User: The target is Elicitor-responsive protein 3 from rice, Oryza sativa subsp. indica, and the binder is an antibody Fv. Where do they meet?

Target sequence: MVQGTLEVLLVGAKGLENTDYLCNMDPYAVLKCRSQEQKSSVASGKGSDPEWNETFMFSVTHNATELIIKLMDSDSGTDDDFVGEATISLEAIYTEGSIPPTVYNVVKEEEYRGEIKVGLTFTPEDDRDRGLSEEDIGGWKQSS

Starting design: VH: EVTLKESGPALVKPTQTLTLTCTFSGFSLSTAGFNVGWIRQPPGKALEWLANINLKDKEYYNPSLKNRLTISKDTSKNQVVLTMTNMDPVDTATYYCARRAHFGFGVWGQGTMVTVSS VL: DIQMTQSPSSLSASVGDRVTITCLASEDIYNVLAWYQQKPGKAPKLLIYAASNLESGVPSRFSGSGSGTDYTLTISSLQPEDFATYYCQQMAQPPWTFGGGTKVEIK

Co-folded model of the target and the binder:
């Protein structure tokens, strides 16, 4: 079982639609990979077309099969609304190592609610301690 | 630790075919996320991406050179191979192999200089 | 193809100077930009990925910023070991194109 780091570039979303609300959205994303969860910033004032350009790191094993990104609408004074979610299969990233930003559908109850653009990269970890190898790191090494 | 090393001829005559190999350690052709590519750099000039090959043998080529390039795996030797046909003096460059990581090329070989002259 | 225009092509600076290098992409690359350092006779070394993330082991005096088409590498206080050539590269869509490079020399 190979372990590694999944890095997620959350670029943004387009055409987000919350049919339960008629006002502007303040969207944010909740990214889930197995038991791990991370949240983006709130894209205030961007309405249905938020931009984040944020990266997230997850420690994964080969048996992590999907990344789930839930889009929420931040609401002061009440609970946040669920806008929809995208499910991204990780089989392709284990084949490719890196996938440039790609569009995925956001759905709620099987209805289209917009799309997100997400880039992925996977860096495998060997079974040994990952000391940096050296010639090229002269004058530089801070972490090991 | 992950390392890569290029090997091949230092001198090639015009019209000949160049064959370069990339030998690596710390990962293998079966490692999840495997993606190795080739980049070249003419003396004193910028870097140019050539080709990549992924875990499942999908090949990616720079469109400007795709008719001249072949990237493949040699499973018997655990290596990646680049072949470039019809070499010309303008192809004189240092050729690097590198592994994709972190939305970039995270680990590079030392490079091998290939001179094309009659 | 996405073209990367890097400027300046060269600069001279003293130890301790703040240095900035820019890359302009011909279209939006969604922060999928890498910065590399290359010393003479050596392979490039990844410094920054996804526009602003430092690779492990890179000193904190290096930083990256920008979005859309405009990106910047900053060295906050230039050190003797930082005299090198720097390249940007977009990784948003193939072909993976590089900037023309910026040579940083001792004044």
């Amino acid at each position: 079982m190979v372990q590694g780091t999944l890095e997620v570039l959350l670029v943004g979303a387009k055409g987000l639609e919350n049919t339960d609300y008629l006002c502007n959205m303040d969207p944010y994303a909740v990214l889930k990979c197995r038991s791990q969860e991370q949240k983006s910033s709130v894209a205030s004032g961007k309405g249905s077309d938020p931009e984040w350009n944020e990266t997230f790191m997850f420690s994964v094993t080969h048996n992590a099969t999907e990344l789930i990104i839930k889009l929420m609408d931040s609401d002061s004074g009440t609970d946040d609304d669920f806008v929809g979610e995208a499910t991204i299969s990780l089989e392709a990233i284990y084949t490719e190592g890196s996938i440039p930003p790609t569009v995925y559908n956001v759905v709620k109850e099987e209805e289209y609610r917009g799309e997100i653009k997400v880039g992925l990269t996977f860096t495998p970890e060997d079974d040994r301690d990952r000391g940096l190898s050296e010639e090229d790191i002269g004058g530089w090494k801070q972490s090991s | 630790e992950v390392t890569l090393k290029e090997s091949g001829p230092a001198l090639v005559k015009p019209t000949q075919t160049l064959t370069l190999t990339c030998t690596f350690s710390g990962f293998s052709l079966s490692t999840a996320g495997f993606n190795v590519g080739w980049i070249r750099q003419p003396p004193g000039k910028a870097l140019e991406w050539l080709a990549n090959i992924n875990l499942k043998d999908k090949e990616y080529y720079n469109p400007s050179l795709k008719n001249r390039l072949t990237i493949s795996k040699d499973t018997s030797k655990n290596q990646v191979v680049l072949t470039m046909t019809n070499m010309d003096p303008v192809d004189t460059a240092t050729y690097y192999c590198a592994r994709r990581a972190h939305f970039g090329f995270g680990v590079w070989g030392q490079g091998t200089m290939v001179t094309v002259s009659s | 193809d996405i073209q990367m225009t890097q400027s300046p092509s060269s600069l001279s600076a003293s130890v301790g100077d703040r240095v900035t290098i820019t890359c302009l992409a011909s279209e939006d690359i969604y922060n999928v930009l890498a910065w590399y350092q290359q010393k003479p006779g050596k392979a490039p070394k990844l410094l920054i990925y996804a526009a602003s993330n430092l690779e492990s082991g890179v000193p904190s005096r290096f930083s990256g910023s920008g979005s859309g088409t405009d990106y910047t590498l900053t060295i906050s206080s230039l050190q003797p070991e930082d005299f090198a050539t720097y390249y940007c590269q977009q990784m948003a869509q193939p072909p993976w194109t590089f900037g023309g490079g910026t040579k940083v020399e001792i004044k």

Expert: The modelled site covers a face of the target's strands, including E7, L9, N53, T55 and K117 to P124, plus a short helix around T95 and the loop running on to P101. Every structure and binding effect here is a computed prediction, not a measurement. Numbering is sequential along each chain.

User: What do light S52N and A92Y do?

Expert: Predicted binding is improved, making this design the incumbent, the best so far. Light A92 only grazes target P100, whereas tyrosine lies against P100 and P101, and aromatic rings pair well with prolines. Light N52 adds a hydrogen bond to the backbone of target N53, where serine has no lasting contact. Either substitution could be responsible.

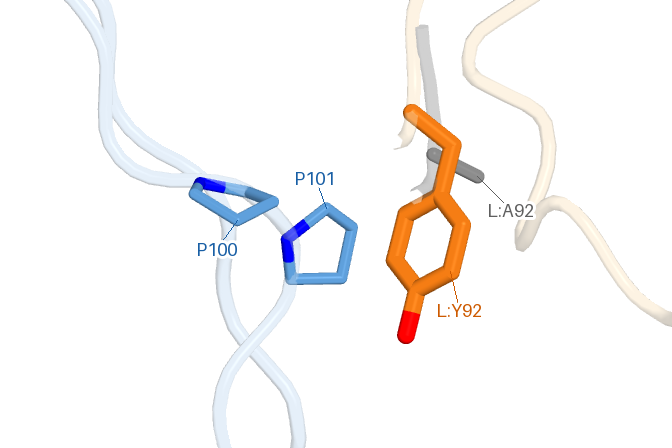
Light A92Y beside target P100 and P101, with the old side chain gray, the new one orange and target residues blue. Each close-up shows one of several predicted models, with close polar atoms joined by dashes; only those that persist from model to model count as bonds in the text.

User: How about heavy R100K and F105Y with light M91L?

Expert: The predicted effect is strongly negative, so the incumbent stays. Lysine keeps arginine's hydrogen bond to target S98, and the other two positions make no steady contact before or after. Heavy Y60 loses its hydrogen bond to target E96, but the contacts hardly explain so large a drop.

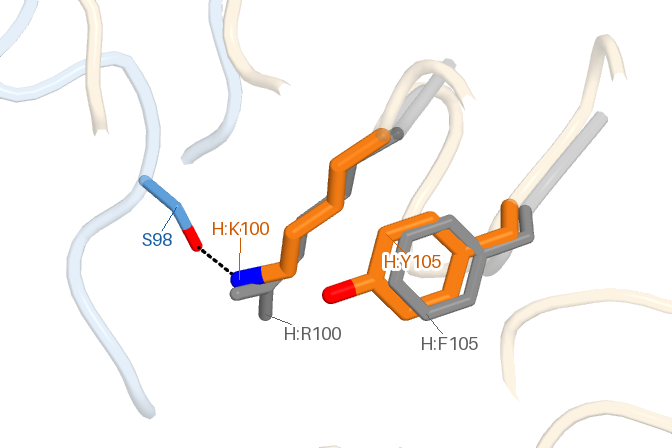
Heavy R100K and F105Y with target S98.

User: And heavy E59K and R100I with light W96Y?

Expert: This design is slightly more likely to bind, by the model, and all three carry forward. Isoleucine gives up the hydrogen bond to target S98, while heavy 59 and light 96 remain without stable contacts. Heavy H102 now rests against target E7, so the benefit may be indirect.

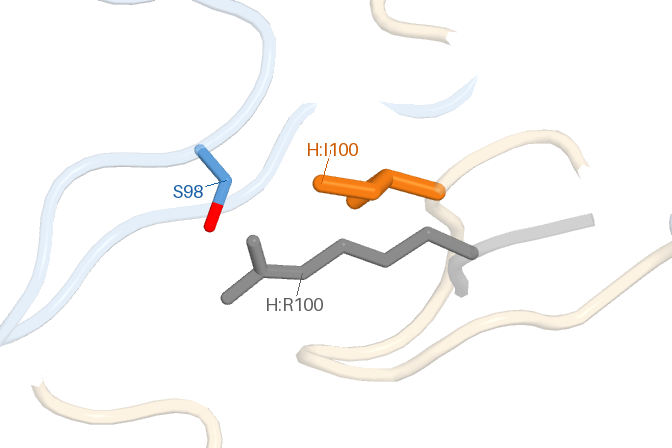
Heavy R100I with target S98.

User: What happens with heavy G26Y and V107Y plus light A50L?

Expert: Predicted binding is greatly reduced, and none is kept. All three original residues only brush the target. Heavy Y107 now reaches target D127 and R130, light L50 meets target L9, and heavy Y26 finds no partner. The pose shifts, costing heavy L55 its backbone hydrogen bond with target T95 and heavy F103 its contact with target L9. The added bulk probably displaces the antibody.

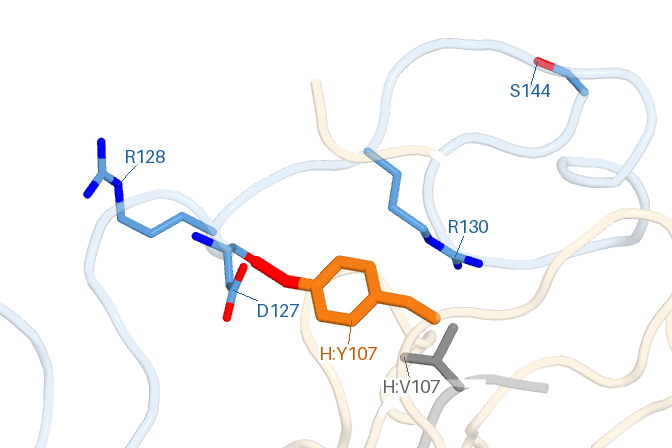
Heavy V107Y with target D127, R128, R130 and S144.

User: What about heavy A32P and I100R?

Expert: The predicted effect is slightly positive, giving a new incumbent. Proline at heavy 32 trades alanine's contacts with target Y94 and F122 for target V2 and H62. The restored arginine lies against target S98 and donates a hydrogen bond, which isoleucine's side chain cannot. The trial does not separate their contributions.

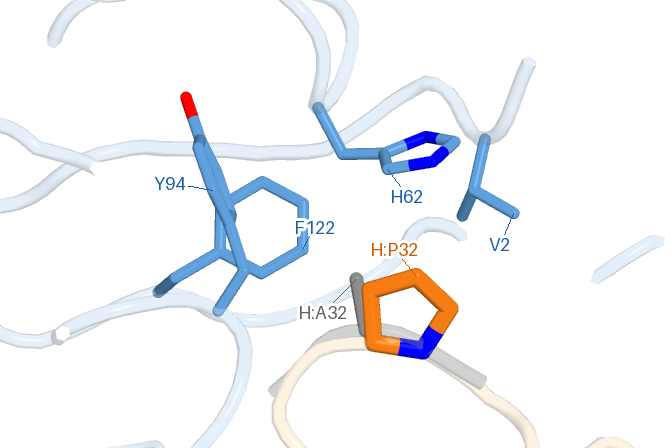
Heavy A32P with target V2, H62, Y94 and F122.

User: How do heavy V36A and K59T with light Q93S fare?

Expert: Predicted binding is improved, and all three join the incumbent. None has a steady target contact, before or after. Elsewhere, heavy F27 gains contact with target P124 and heavy N54 with target T95, while heavy V2 loses a hydrogen bond to target D126. The loops may settle differently, but the cause is unclear.

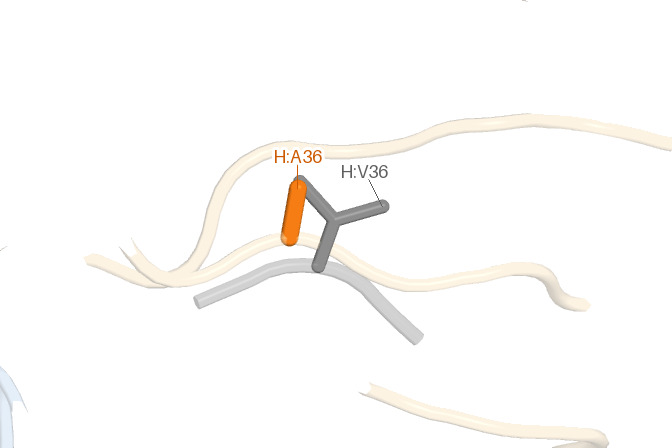
Heavy V36A, with no target residue near enough to draw.

User: What comes of heavy T31E with light N31I and N53K?

Expert: By the model, the design is slightly less likely to bind, so it is set aside. Heavy E31 retains threonine's contact with target P124 but brings a negative charge near target D126. Light K53 still touches target T55 but loses asparagine's hydrogen bond. These costs may outweigh the nonpolar contact that light I31 adds with target L9.

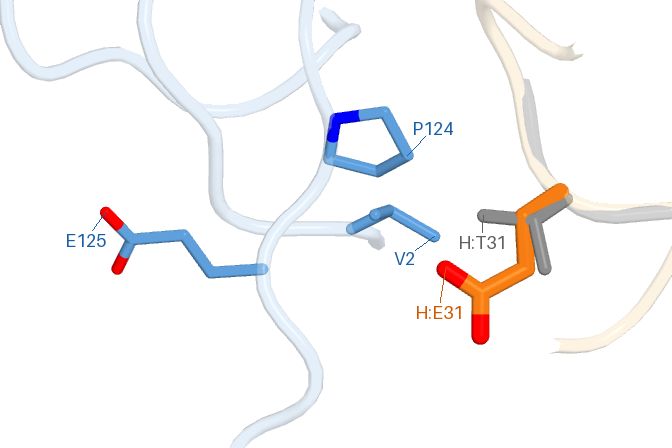
Heavy T31E with target V2, P124 and E125.

User: And heavy P32Q and R99N with light E55D?

Expert: The predicted effect is strongly negative, and the incumbent stands. Beforehand, heavy P32 sits against target V2 and H62, heavy R99 skims target T123 and D126, and light E55 has no regular partner. Afterward, the antibody cannot be placed reliably, so there are no new contacts to interpret.

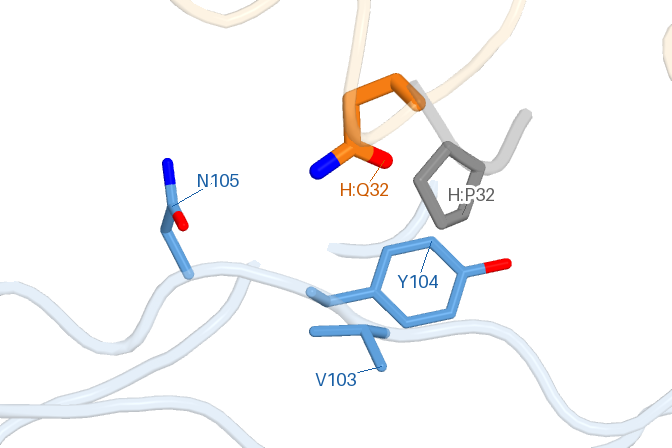
Heavy P32Q, with the old binder laid onto the new pose, and target V103, Y104 and N105.

User: What if light E55D comes with heavy R100Q?

Expert: Predicted binding is slightly reduced, so neither is adopted. The shorter glutamine scarcely reaches target S98, and heavy F103 leaves target L9, although heavy K58 gains a salt bridge with target E96. Light D55, like the glutamate, has no steady contact. This mild result suggests that light E55D alone does not explain the previous trial's large drop.

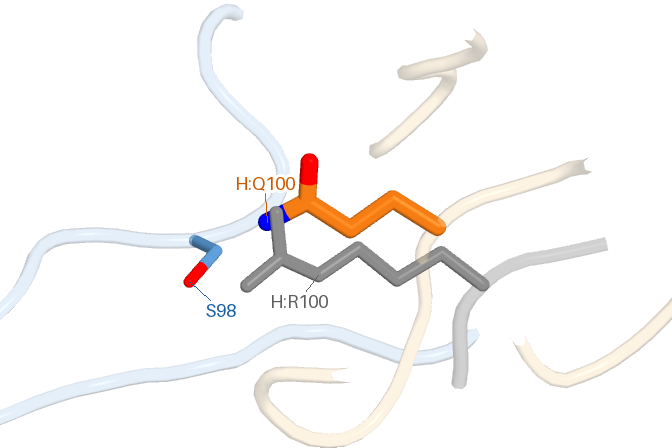
Heavy R100Q with target S98.

User: What do heavy H102G and light N31A do?

Expert: They leave the design less likely to bind, by the model, and are dropped. Heavy H102 hydrogen bonds to target E7 and presses against both E7 and T123, while glycine keeps only faint contacts. Light A31 still touches target N53, so losing the histidine is the likelier cause.

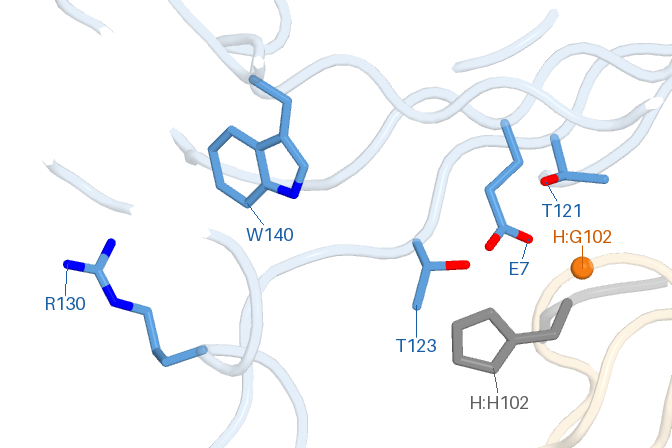
Heavy H102G with target E7, T121, T123, R130 and W140.

User: How about heavy F27Y with light N31H and Y49N?

Expert: Predicted binding is essentially unchanged, and the incumbent remains. Either ring at heavy 27 rests on target P124. Light H31 adds contact with target L9 and a hydrogen bond to the backbone of target N53, while light N49 gives up tyrosine's hydrogen bond and close fit with target E7. The gain and loss may cancel.

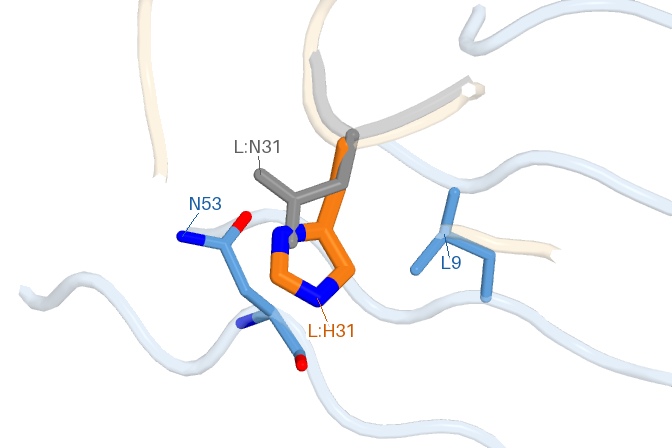
Light N31H with target L9 and N53.

User: And heavy R100F with light Y92V?

Expert: The predicted effect is negative, so neither is kept. Phenylalanine maintains the contact with target S98, but the small valine only grazes target P100 and P101. Losing the ring against those prolines plausibly matters, though heavy H102 and F103 also shed contacts.

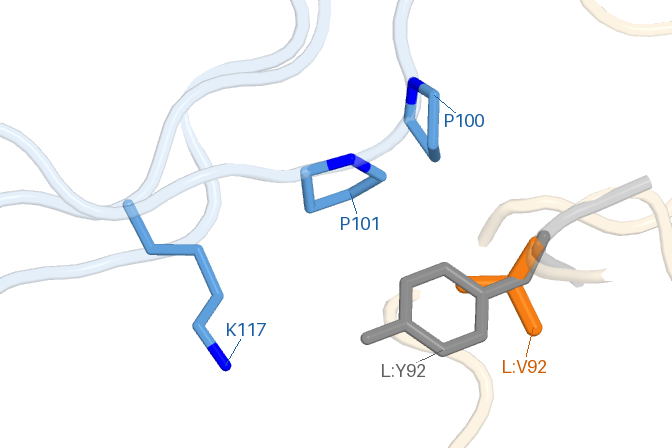
Light Y92V with target P100, P101 and K117.

User: What about light E55W, S56W and Y92M?

Expert: Predicted binding is reduced, and the incumbent holds. Both tryptophans create contacts where there were no steady ones: light W55 with target R130 and E135, and light W56 with target R130, G131 and Q142. These lie toward the target's C-terminus, which may be too mobile to repay them. Methionine still meets target P100 and P101, though perhaps less favorably than a flat ring.

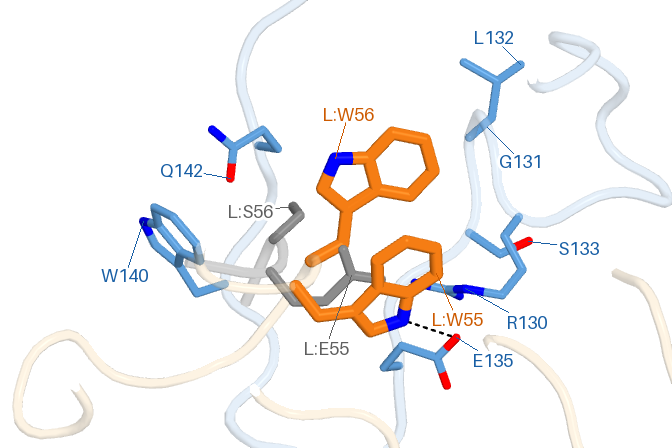
Light S56W and E55W with target residues including R130, G131, E135 and Q142.

User: What follows from heavy L55A and R100W with light N31I?

Expert: The model makes this design less likely to bind, and it is not retained. Heavy A55 loses leucine's close contact and backbone hydrogen bond with target T95. The pose shifts, and heavy N35 loses its bond to the backbone of target E96. Heavy W100 hydrogen bonds to target S98 and light I31 reaches target L9, but these apparently cannot offset the lost helix contacts.

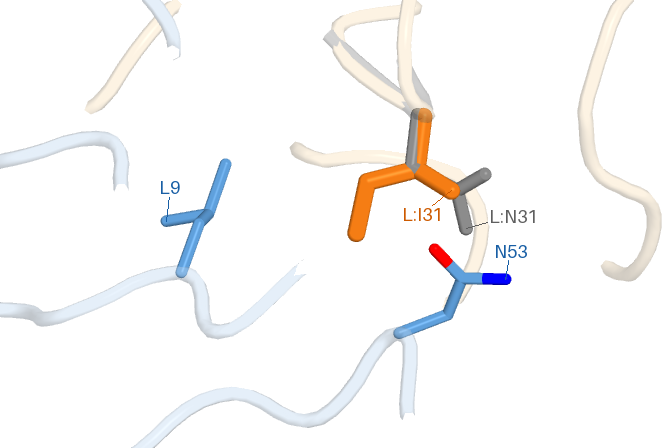
Light N31I with target L9 and N53.

User: Which design is best overall?

Expert: The one from the sixth trial, whose predicted binding is greatly improved over the start. It carries heavy A32P, V36A and E59T, and light S52N, A92Y, Q93S and W96Y, with arginine restored at heavy 100.

Final design: VH: EVTLKESGPALVKPTQTLTLTCTFSGFSLSTPGFNAGWIRQPPGKALEWLANINLKDKTYYNPSLKNRLTISKDTSKNQVVLTMTNMDPVDTATYYCARRAHFGFGVWGQGTMVTVSS VL: DIQMTQSPSSLSASVGDRVTITCLASEDIYNVLAWYQQKPGKAPKLLIYAANNLESGVPSRFSGSGSGTDYTLTISSLQPEDFATYYCQQMYSPPYTFGGGTKVEIK

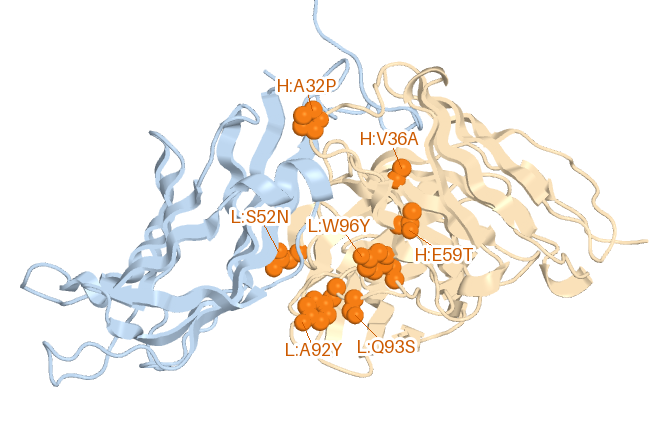
The whole final complex, with the target pale blue, the binder pale orange and side chains that differ from the start as orange spheres.

User: What does this target want from a binder?

Expert: Because the substitutions come in groups, preferences at single positions are inferences. The predictions favor an aromatic ring at light 92 against target P100 and P101. On the strands, they favor histidine at heavy 102 bonding to target E7, a nonpolar ring at heavy 103 over target L9 and G119 to T121, and asparagines at light 52 and 53 bonding to target N53 and T55. At the helix, they favor leucine at heavy 55 against target T95, with polar heavy N35, N54 and Y60 bonding to target E96. Arginine suits heavy 100 beside target S98, though it appears replaceable.

The predictions lean against trimming heavy 55, heavy 102 or light 92, placing a negative charge near target D126, and adding bulk at the edge that reaches for the target's C-terminal stretch while disturbing the central contacts.